The target is a tRNA-specific adenosine deaminase, an enzyme that converts adenosine to inosine in transfer RNA. The site is a stretch of surface formed by helices, strands and loops, with hydrophobic side chains lying among charged and polar ones.

Target sequence: MMERALHLAREAAGLGEVPVGAVVAREGRVVAQGYNLRETLHDPTAHAERIAMTLAGRALGRWRLDDCTLYVTLEPCPMCAGAIVQARVARLVYGAADLKAGACRSLYRLTDDRRLNHRVATTSGLLERECGEILSLFFQERRVSTKLR

The starting design is a 90-residue minibinder that meets this surface with two helices: GPNYRGLSREERIEALRKNIGNLFSHLRLFLYVLEYLIDLITKYGIAKIRGKAKISESEFIRRVRRKLRVLRIELNKAIEELEKIEEVIA

Predicted starting complex, target first:
Amino acid sequence: MMERALHLAREAAGLGEVPVGAVVAREGRVVAQGYNLRETLHDPTAHAERIAMTLAGRALGRWRLDDCTLYVTLEPCPMCAGAIVQARVARLVYGAADLKAGACRSLYRLTDDRRLNHRVATTSGLLERECGEILSLFFQERRVSTKLR
Amino acid sequence: GPNYRGLSREERIEALRKNIGNLFSHLRLFLYVLEYLIDLITKYGIAKIRGKAKISESEFIRRVRRKLRVLRIELNKAIEELEKIEEVIA
């Protein structure tokens, strides 16, 4: 699943988007996927994981993703971490940490805050090197100062 | 890919379910982006007729083309998944 998310991140890079990919899985099968499309859609909320969760809801005919695992190549930002909690996602797996904007451990722990009505089983570091490298290469090639999340 | 002649019936059904899931993942993302393209064309078209367009025609065309690139990518990947499905059921 994370390898699939990483491939989606490469598709985003090819489009000139920050290379983040996401997959929602249920019972070992892909339910929905997405990649960063903020520039393409002119939509400030068009993050990989937000798109993937929206489309997973459409695929399952419900808003609750409480039997799903979300795989994402970069640590979710505050917006997406909040969405993950609101969607009742059962498990989050992310690749690279986002030290500047990450809301699952780096700046905040929104997915594990007991004051909220849902906590997300969270795993970090899966394919961390590959997930981080694609971001580094993207910024080097584009020579563009971009906030990662 | 895997040798489908060597797989059990149950194994072929599982492979089919995976490839169908992948196929529809691409089609759903295709439809999602298509929604944005339709919205862009509709809003720009109405604004242009009313003399109130807020972007140039060249910028409009650039935005349309960018969305069409995503649609082509996702459609091509959906076709690849369909080819895998054909192999599983052959």

All structures and effects described here are computed, and none has been checked by experiment. Each mutant is built on the best design so far and compared with it. Swaps are always in the binder, and the residues named as their contacts belong to the target.

The first mutant changes Asn19 to Phe and Arg28 to Leu, both in the first helix. Asn19 has no lasting contact with the target, while Arg28 rests against Ala59. Predicted binding is essentially unchanged, and the starting design stays. Phe19 finds no partner either, Leu28 keeps the Ala59 contact, and the binder's Phe24 joins it there. A contact with alanine needs only hydrocarbon, which may be why leucine can stand in for arginine.

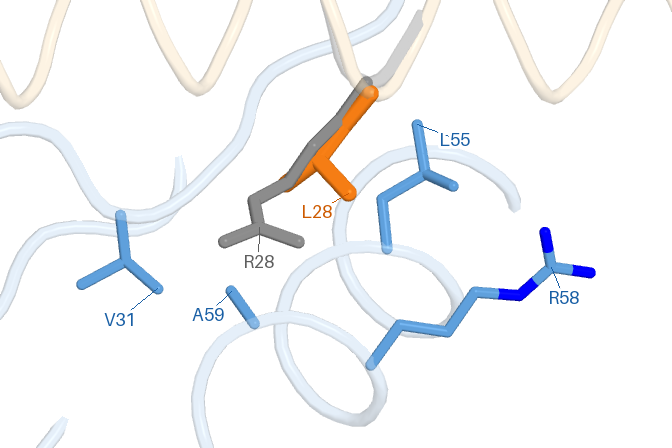
Arg28 to Leu near the target's Leu55, Arg58 and Ala59, with the old side chain in gray, the new one in orange and target residues in blue. Throughout, dashed lines are the polar contacts of just the one model drawn; the discussion ignores those that don't recur across predictions.

Next, Arg28 to Tyr is paired with Arg66 to Lys. Arg28 is the Ala59 contact. Arg66, in the second helix, forms a salt bridge with Glu17, hydrogen bonds to Thr40 and the Leu15 backbone, and lies along Glu39. The pair is predicted to impair binding severely, and no reliable bound arrangement emerges. Lysine keeps the charge but lacks arginine's spread of hydrogen-bond donors, and tyrosine may fit poorly beside Ala59. Either could be responsible.

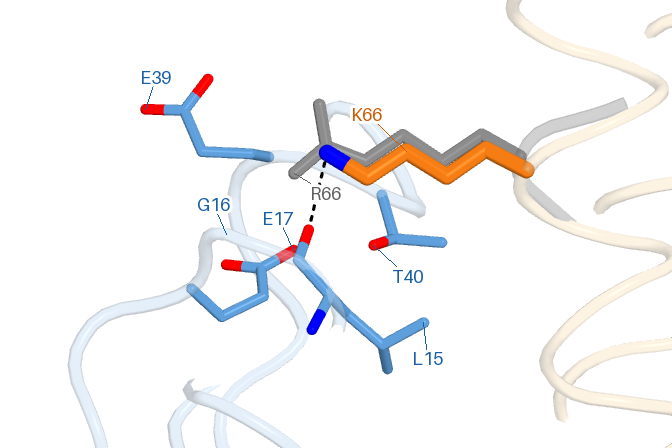
Arg66 to Lys beside the target's Leu15, Glu17, Glu39 and Thr40.

Another mutant combines Leu29 to Gln with Arg63 to Glu. Leu29 sits against Tyr35 and Leu55, and Arg63 hydrogen bonds to His42. A large loss of binding is predicted, with the binder's placement left uncertain. Glutamine brings a polar amide to a hydrophobic patch, while glutamate reverses a charge near the target's acidic Glu39 and Asp43, so both are plausible causes.

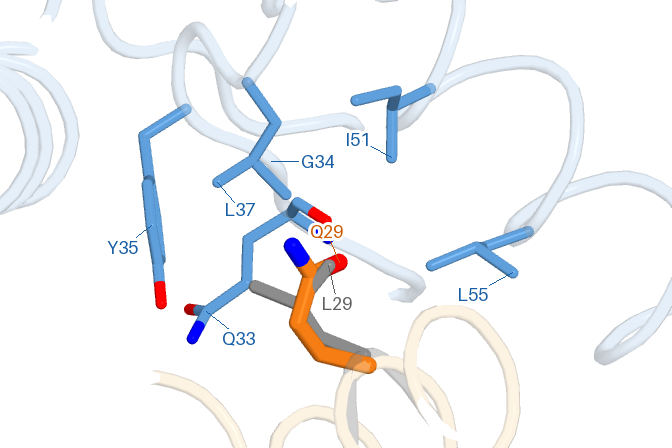
Leu29 to Gln among the target's Tyr35, Leu37, Ile51 and Leu55.

Ser25 to Ala comes with Lys67 to Ile. Ser25 lies against Ala32 and Gln33 on a target strand, and Lys67 touches Leu41 and hydrogen bonds to the Thr40 backbone. These swaps are predicted to improve binding, and the mutant becomes the best design so far. Ala25 stays against Gln33, while Ile67 only grazes Thr40 and Leu41. The binder's Val70 gains Leu37, though its Tyr32 and Val33 lose their packing with Leu41. The contacts do not readily explain the gain. Alanine favors a helix and avoids burying a hydroxyl, which may help, but neither swap is tested alone.

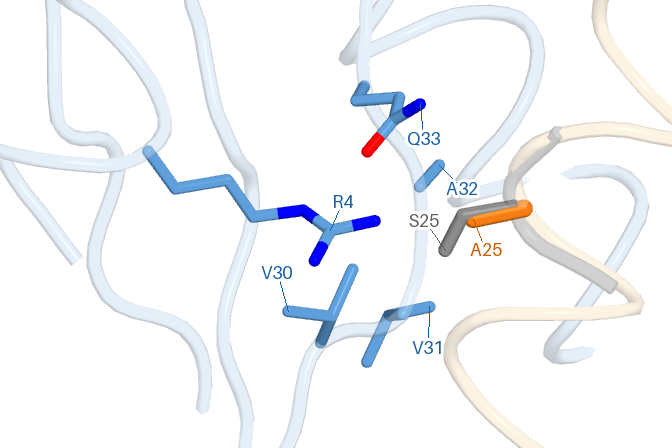
Ser25 to Ala facing the target's Val30, Ala32 and Gln33.

With those swaps carried forward, Tyr36 goes to Ser and Arg63 to His. Tyr36 leans on Leu41 and hydrogen bonds to Asp43, and Arg63 engages His42. The change is predicted to impair binding. Ser36 still touches Leu41 but misses Asp43, while His63 keeps the His42 bond and adds one to the Thr40 backbone. Farther off, the binder's Ile73 and Glu74 lose packing with Leu15 and Tyr35, so the shorter side chains may let the second helix shift.

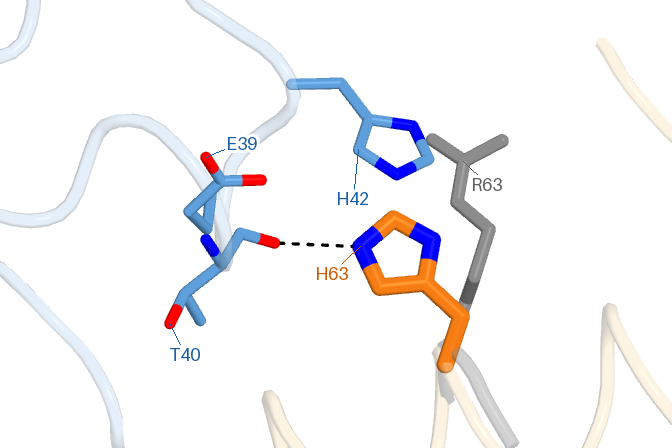
Arg63 to His next to the target's Glu39, Thr40 and His42.

The following mutant changes Arg66 to Glu and Arg69 to Leu. Arg66 links Leu15, Glu17 and Thr40, and Arg69 lies against Leu15. Predicted binding weakens. Leu69 keeps its contact, but Glu66 merely brushes Thr40, and the binder's Ile73 slips off Leu15. Placing a negative charge near the target's Glu17 and Glu39 is a likely cost.

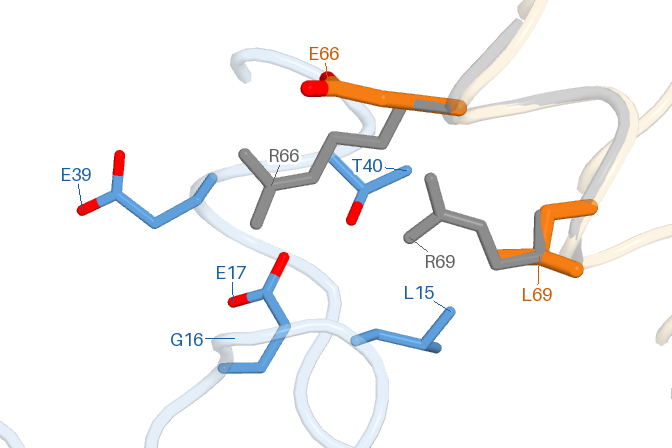
Arg66 to Glu and Arg69 to Leu near the target's Leu15, Glu17 and Thr40.

Arg28 to Leu returns, now with Tyr36 to Lys. The old residues contact Ala59 and the Leu41 and Asp43 pair, respectively. Binding is predicted to hold steady, and the best design so far stays. Leu28 makes only glancing contacts, Lys36 reaches Leu41 without bonding to Asp43, and the binder's Arg66 loses its salt bridge to Glu17. Lysine's long hydrocarbon stem may cover Leu41 better than serine does, and the Asp43 bond appears dispensable.

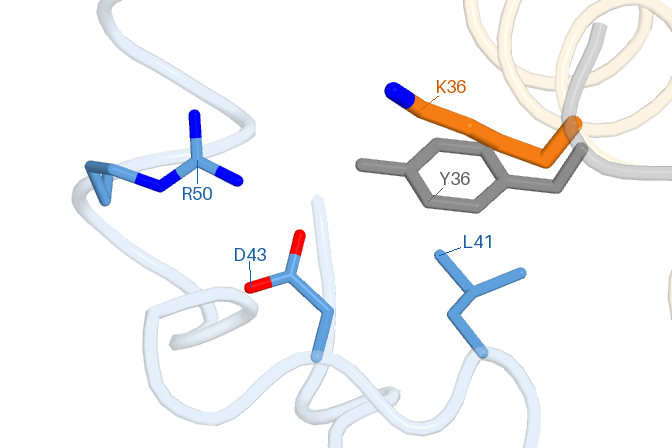
Tyr36 to Lys near the target's Leu41, Asp43 and Arg50.

Tyr32 to Ala is then combined with Arg66 to Ser. Tyr32 lies across Ile51 and Leu55 and hydrogen bonds to Arg50, while Arg66 holds the loops around Glu17 and Thr40. Together the swaps are predicted to impair binding. Ala32 retains only Leu55, and Ser66 hardly reaches Thr40. Both helices give up packing and hydrogen bonds, which probably accounts for the loss.

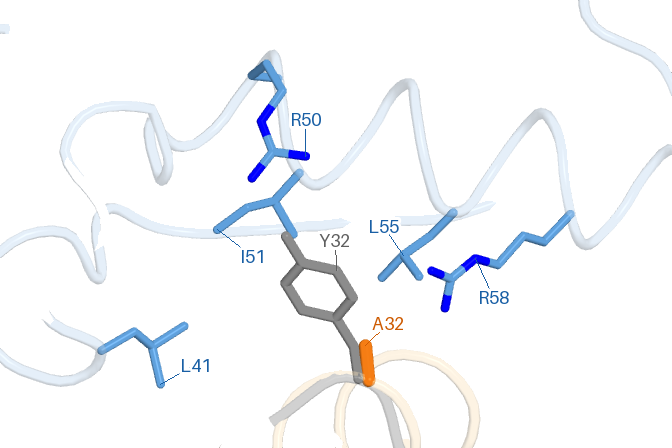
Tyr32 to Ala facing the target's Arg50, Ile51 and Leu55.

Asn19 to Phe appears again, with Glu86 to Lys in the second helix. Neither old residue makes a lasting contact with the target. This mutant is predicted to improve binding and takes over as the best design so far. The new residues also stay clear of the target, so contacts offer no explanation. An effect on the binder's own fold or overall charge is possible. Phe19 brought no gain alongside Leu28, which hints at Lys86 without isolating it.

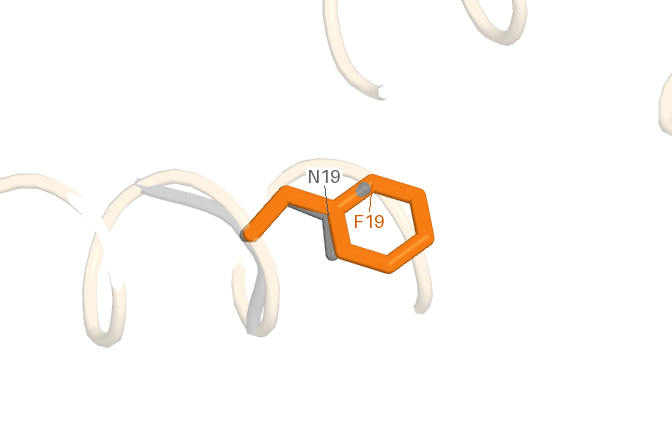
Asn19 to Phe, with no target residue close enough to be drawn.

On this new background, Glu35 goes to His and Arg66 to Gln. Glu35 forms a salt bridge with Arg58, as Arg66 does with Glu17. The prediction is weaker binding. His35 has no steady partner, while Gln66 keeps the Leu15 backbone bond and touches Thr40. Losing both charge pairs at once may be the cause.

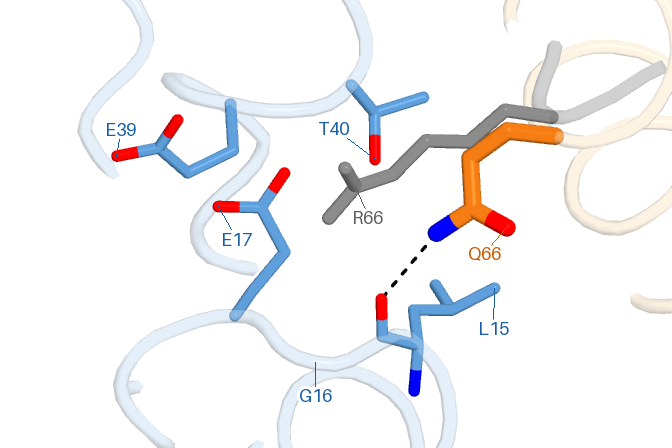
Arg66 to Gln beside the target's Leu15, Glu17 and Thr40.

Arg63 to Ser accompanies Val70 to Arg. Arg63 binds His42, and Val70 nestles among Leu15, Tyr35 and Leu37. Binding is predicted to suffer badly, and the complex can no longer be modelled with confidence. A long, charged side chain probably cannot fit the hydrophobic spot that valine fills, and serine may be too short for His42.

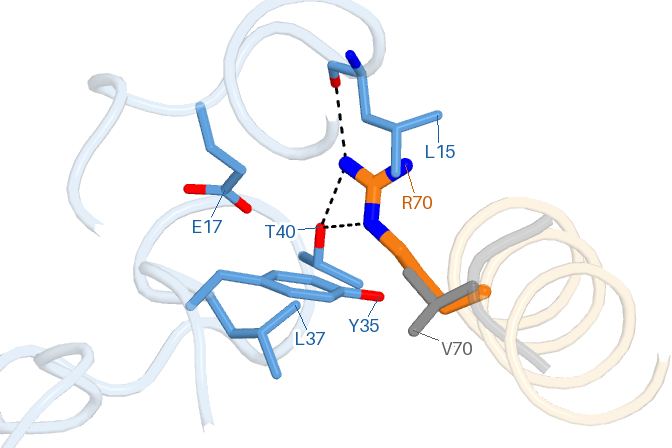
Val70 to Arg among the target's Leu15, Tyr35 and Leu37.

The next swaps are Glu35 to Gln and Glu59 to Asp. Glu35 pairs with Arg58, whereas Glu59 has no regular partner on the target. Predicted binding hardly moves, and neither swap is kept. Neither new residue holds a contact, and the binder's Lys77 loses a hydrogen bond to His7. The Arg58 salt bridge thus seems to add little, which points toward position 66 in the earlier His35 mutant.

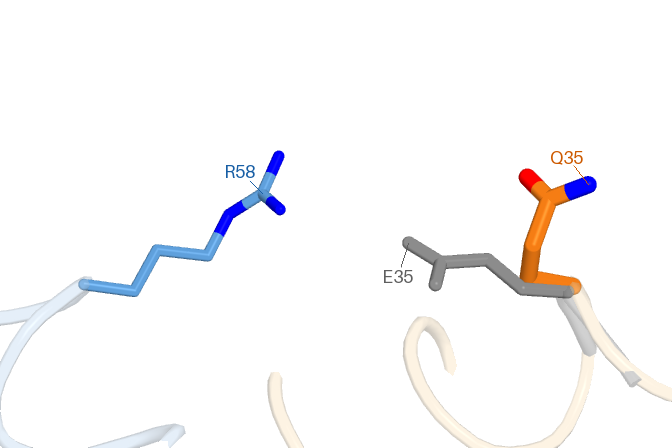
Glu35 to Gln near the target's Arg58.

Glu14 to Met is tried with Ala25 to Val. Glu14 makes a salt bridge with Arg29, and Ala25 touches Gln33. No real change in binding is predicted, so the best design so far stands. Met14 loses Arg29, while Val25 spreads across Val30, Ala32 and Gln33. The binder's Asn22 and His26 each lose a contact with Arg4, so the added packing may be offset by losses nearby.

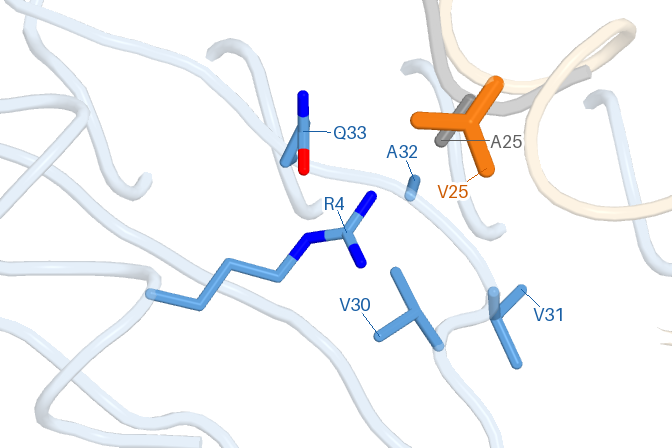
Ala25 to Val facing the target's Val30, Ala32 and Gln33.

His26 to Asn is paired with Val33 to Trp. His26 hydrogen bonds to Arg4 and Gln33, and Val33 lightly touches Leu37 and Leu41. The pair is predicted to impair binding sharply, leaving no dependable model of the complex. Tryptophan may be too large for the gap, and asparagine may not reproduce histidine's bonds.

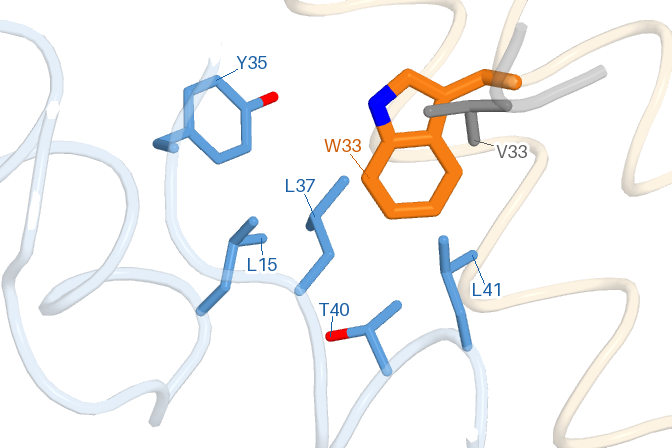
Val33 to Trp near the target's Tyr35, Leu37 and Leu41.

A further mutant has Val33 to Trp with Lys77 to Arg. Val33 sits just within reach of Leu37 and Leu41, and Lys77 hydrogen bonds to His7. Predicted binding again falls steeply, and the binder finds no convincing position. Lysine to arginine is a mild change and Trp33 is common to both mutants, so crowding at position 33 is the likelier cause.

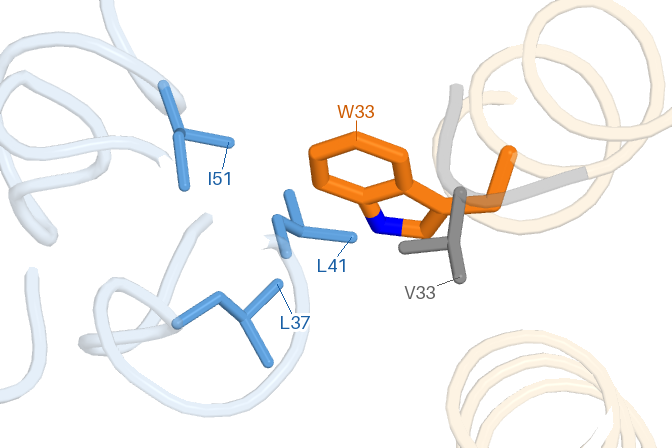
Val33 to Trp beside the target's Leu37, Leu41 and Ile51.

Ala25 to Lys is combined with Tyr32 to Asn. Ala25 sits close to Gln33, and Tyr32 contacts Arg50, Ile51 and Leu55. The mutant is predicted to impair binding greatly, and how it would dock is unclear. Lysine may crowd the strand and repel the target's Arg4, while asparagine is a poor cover for hydrophobic side chains.

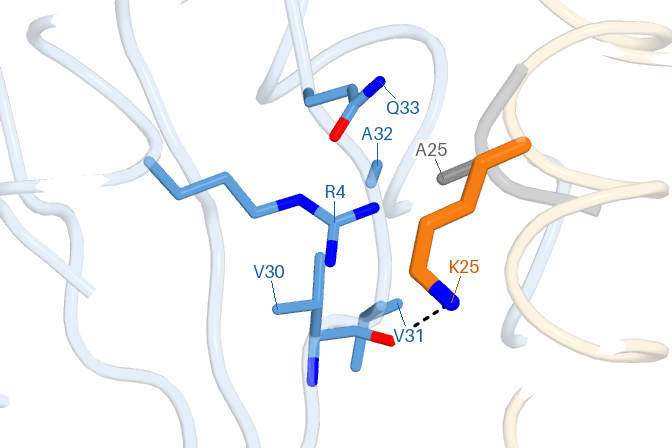
Ala25 to Lys near the target's Arg4, Val30 and Gln33.

Asn22 to Gln comes with Arg66 to Asn. Asn22 hydrogen bonds to Arg4, and Arg66 bonds to Leu15, Glu17 and Thr40. Binding is predicted to stay about level, and the swaps are not adopted. Gln22 lies against Arg4 and Val30, while Asn66 only skims Thr40. The contacts do not explain why so much can be lost here without cost. Gln22 may compensate, or Arg66 may matter less than the other mutants suggest.

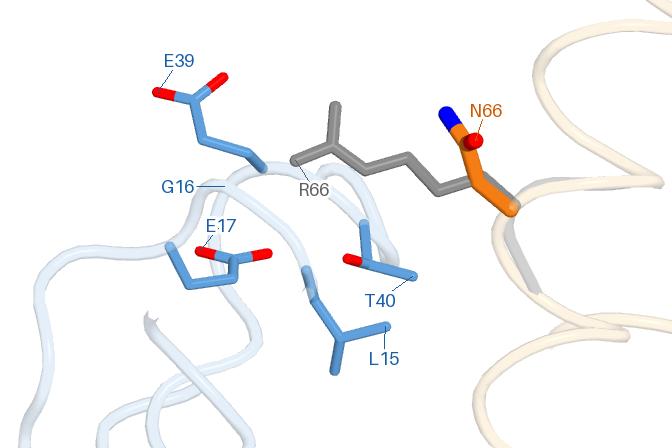
Arg66 to Asn beside the target's Leu15, Glu17 and Thr40.

Ala25 to Glu is tested with Tyr32 to His. Ala25 touches Gln33, and Tyr32 spans Arg50, Ile51 and Leu55. A large drop in binding is predicted. Glu25 gains a salt bridge with Arg4 and touches Val30 and Val31, but His32 keeps only Leu55, and the binder's Arg17 and Asn22 lose packing with Arg29 and Arg4. The new charge pair apparently cannot make up for a smaller ring and a displaced first helix.

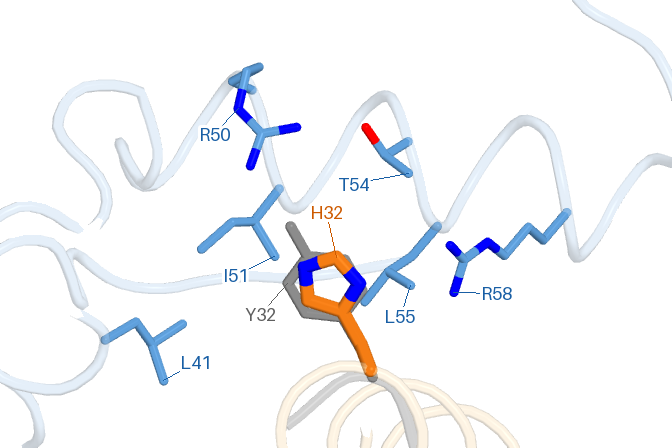
Tyr32 to His facing the target's Arg50, Ile51 and Leu55.

The best design overall carries Asn19 to Phe, Ser25 to Ala, Lys67 to Ile and Glu86 to Lys. It is predicted to bind far better than the starting design, with a confidently modelled interface.

Final sequence: GPNYRGLSREERIEALRKFIGNLFAHLRLFLYVLEYLIDLITKYGIAKIRGKAKISESEFIRRVRRILRVLRIELNKAIEELEKIKEVIA

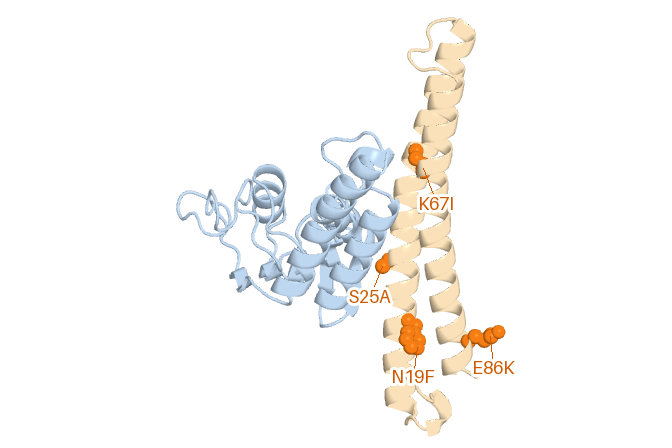
The whole final complex, with the target in pale blue, the binder in pale orange and the side chains that differ from the start as orange spheres.

Since the swaps all come in pairs, preferences at single positions are inferences. The predictions favor a hydrophobic center, with the binder's Leu29 against Tyr35 and Leu55, its Val70 among Leu15, Tyr35 and Leu37, and its Tyr32 covering Ile51 and Leu55 while bonding to Arg50. Binder position 25 appears to need a small, nonpolar side chain, alanine or valine, and position 33 a compact one.

Around that center, the predictions favor keeping the binder's Arg63 at His42 and its His26 at Arg4 and Gln33, with a long side chain at position 36 over Leu41. Arginine is the safer choice at binder position 66, although asparagine is tolerated alongside Gln22. The salt bridges from the binder's Glu14 and Glu35 look optional, and position 28 accepts leucine. The changes to avoid in the binder are tryptophan at 33, charge at 25 or 70, a polar residue at 29, a smaller side chain at 32, and acidic residues at 63 or 66.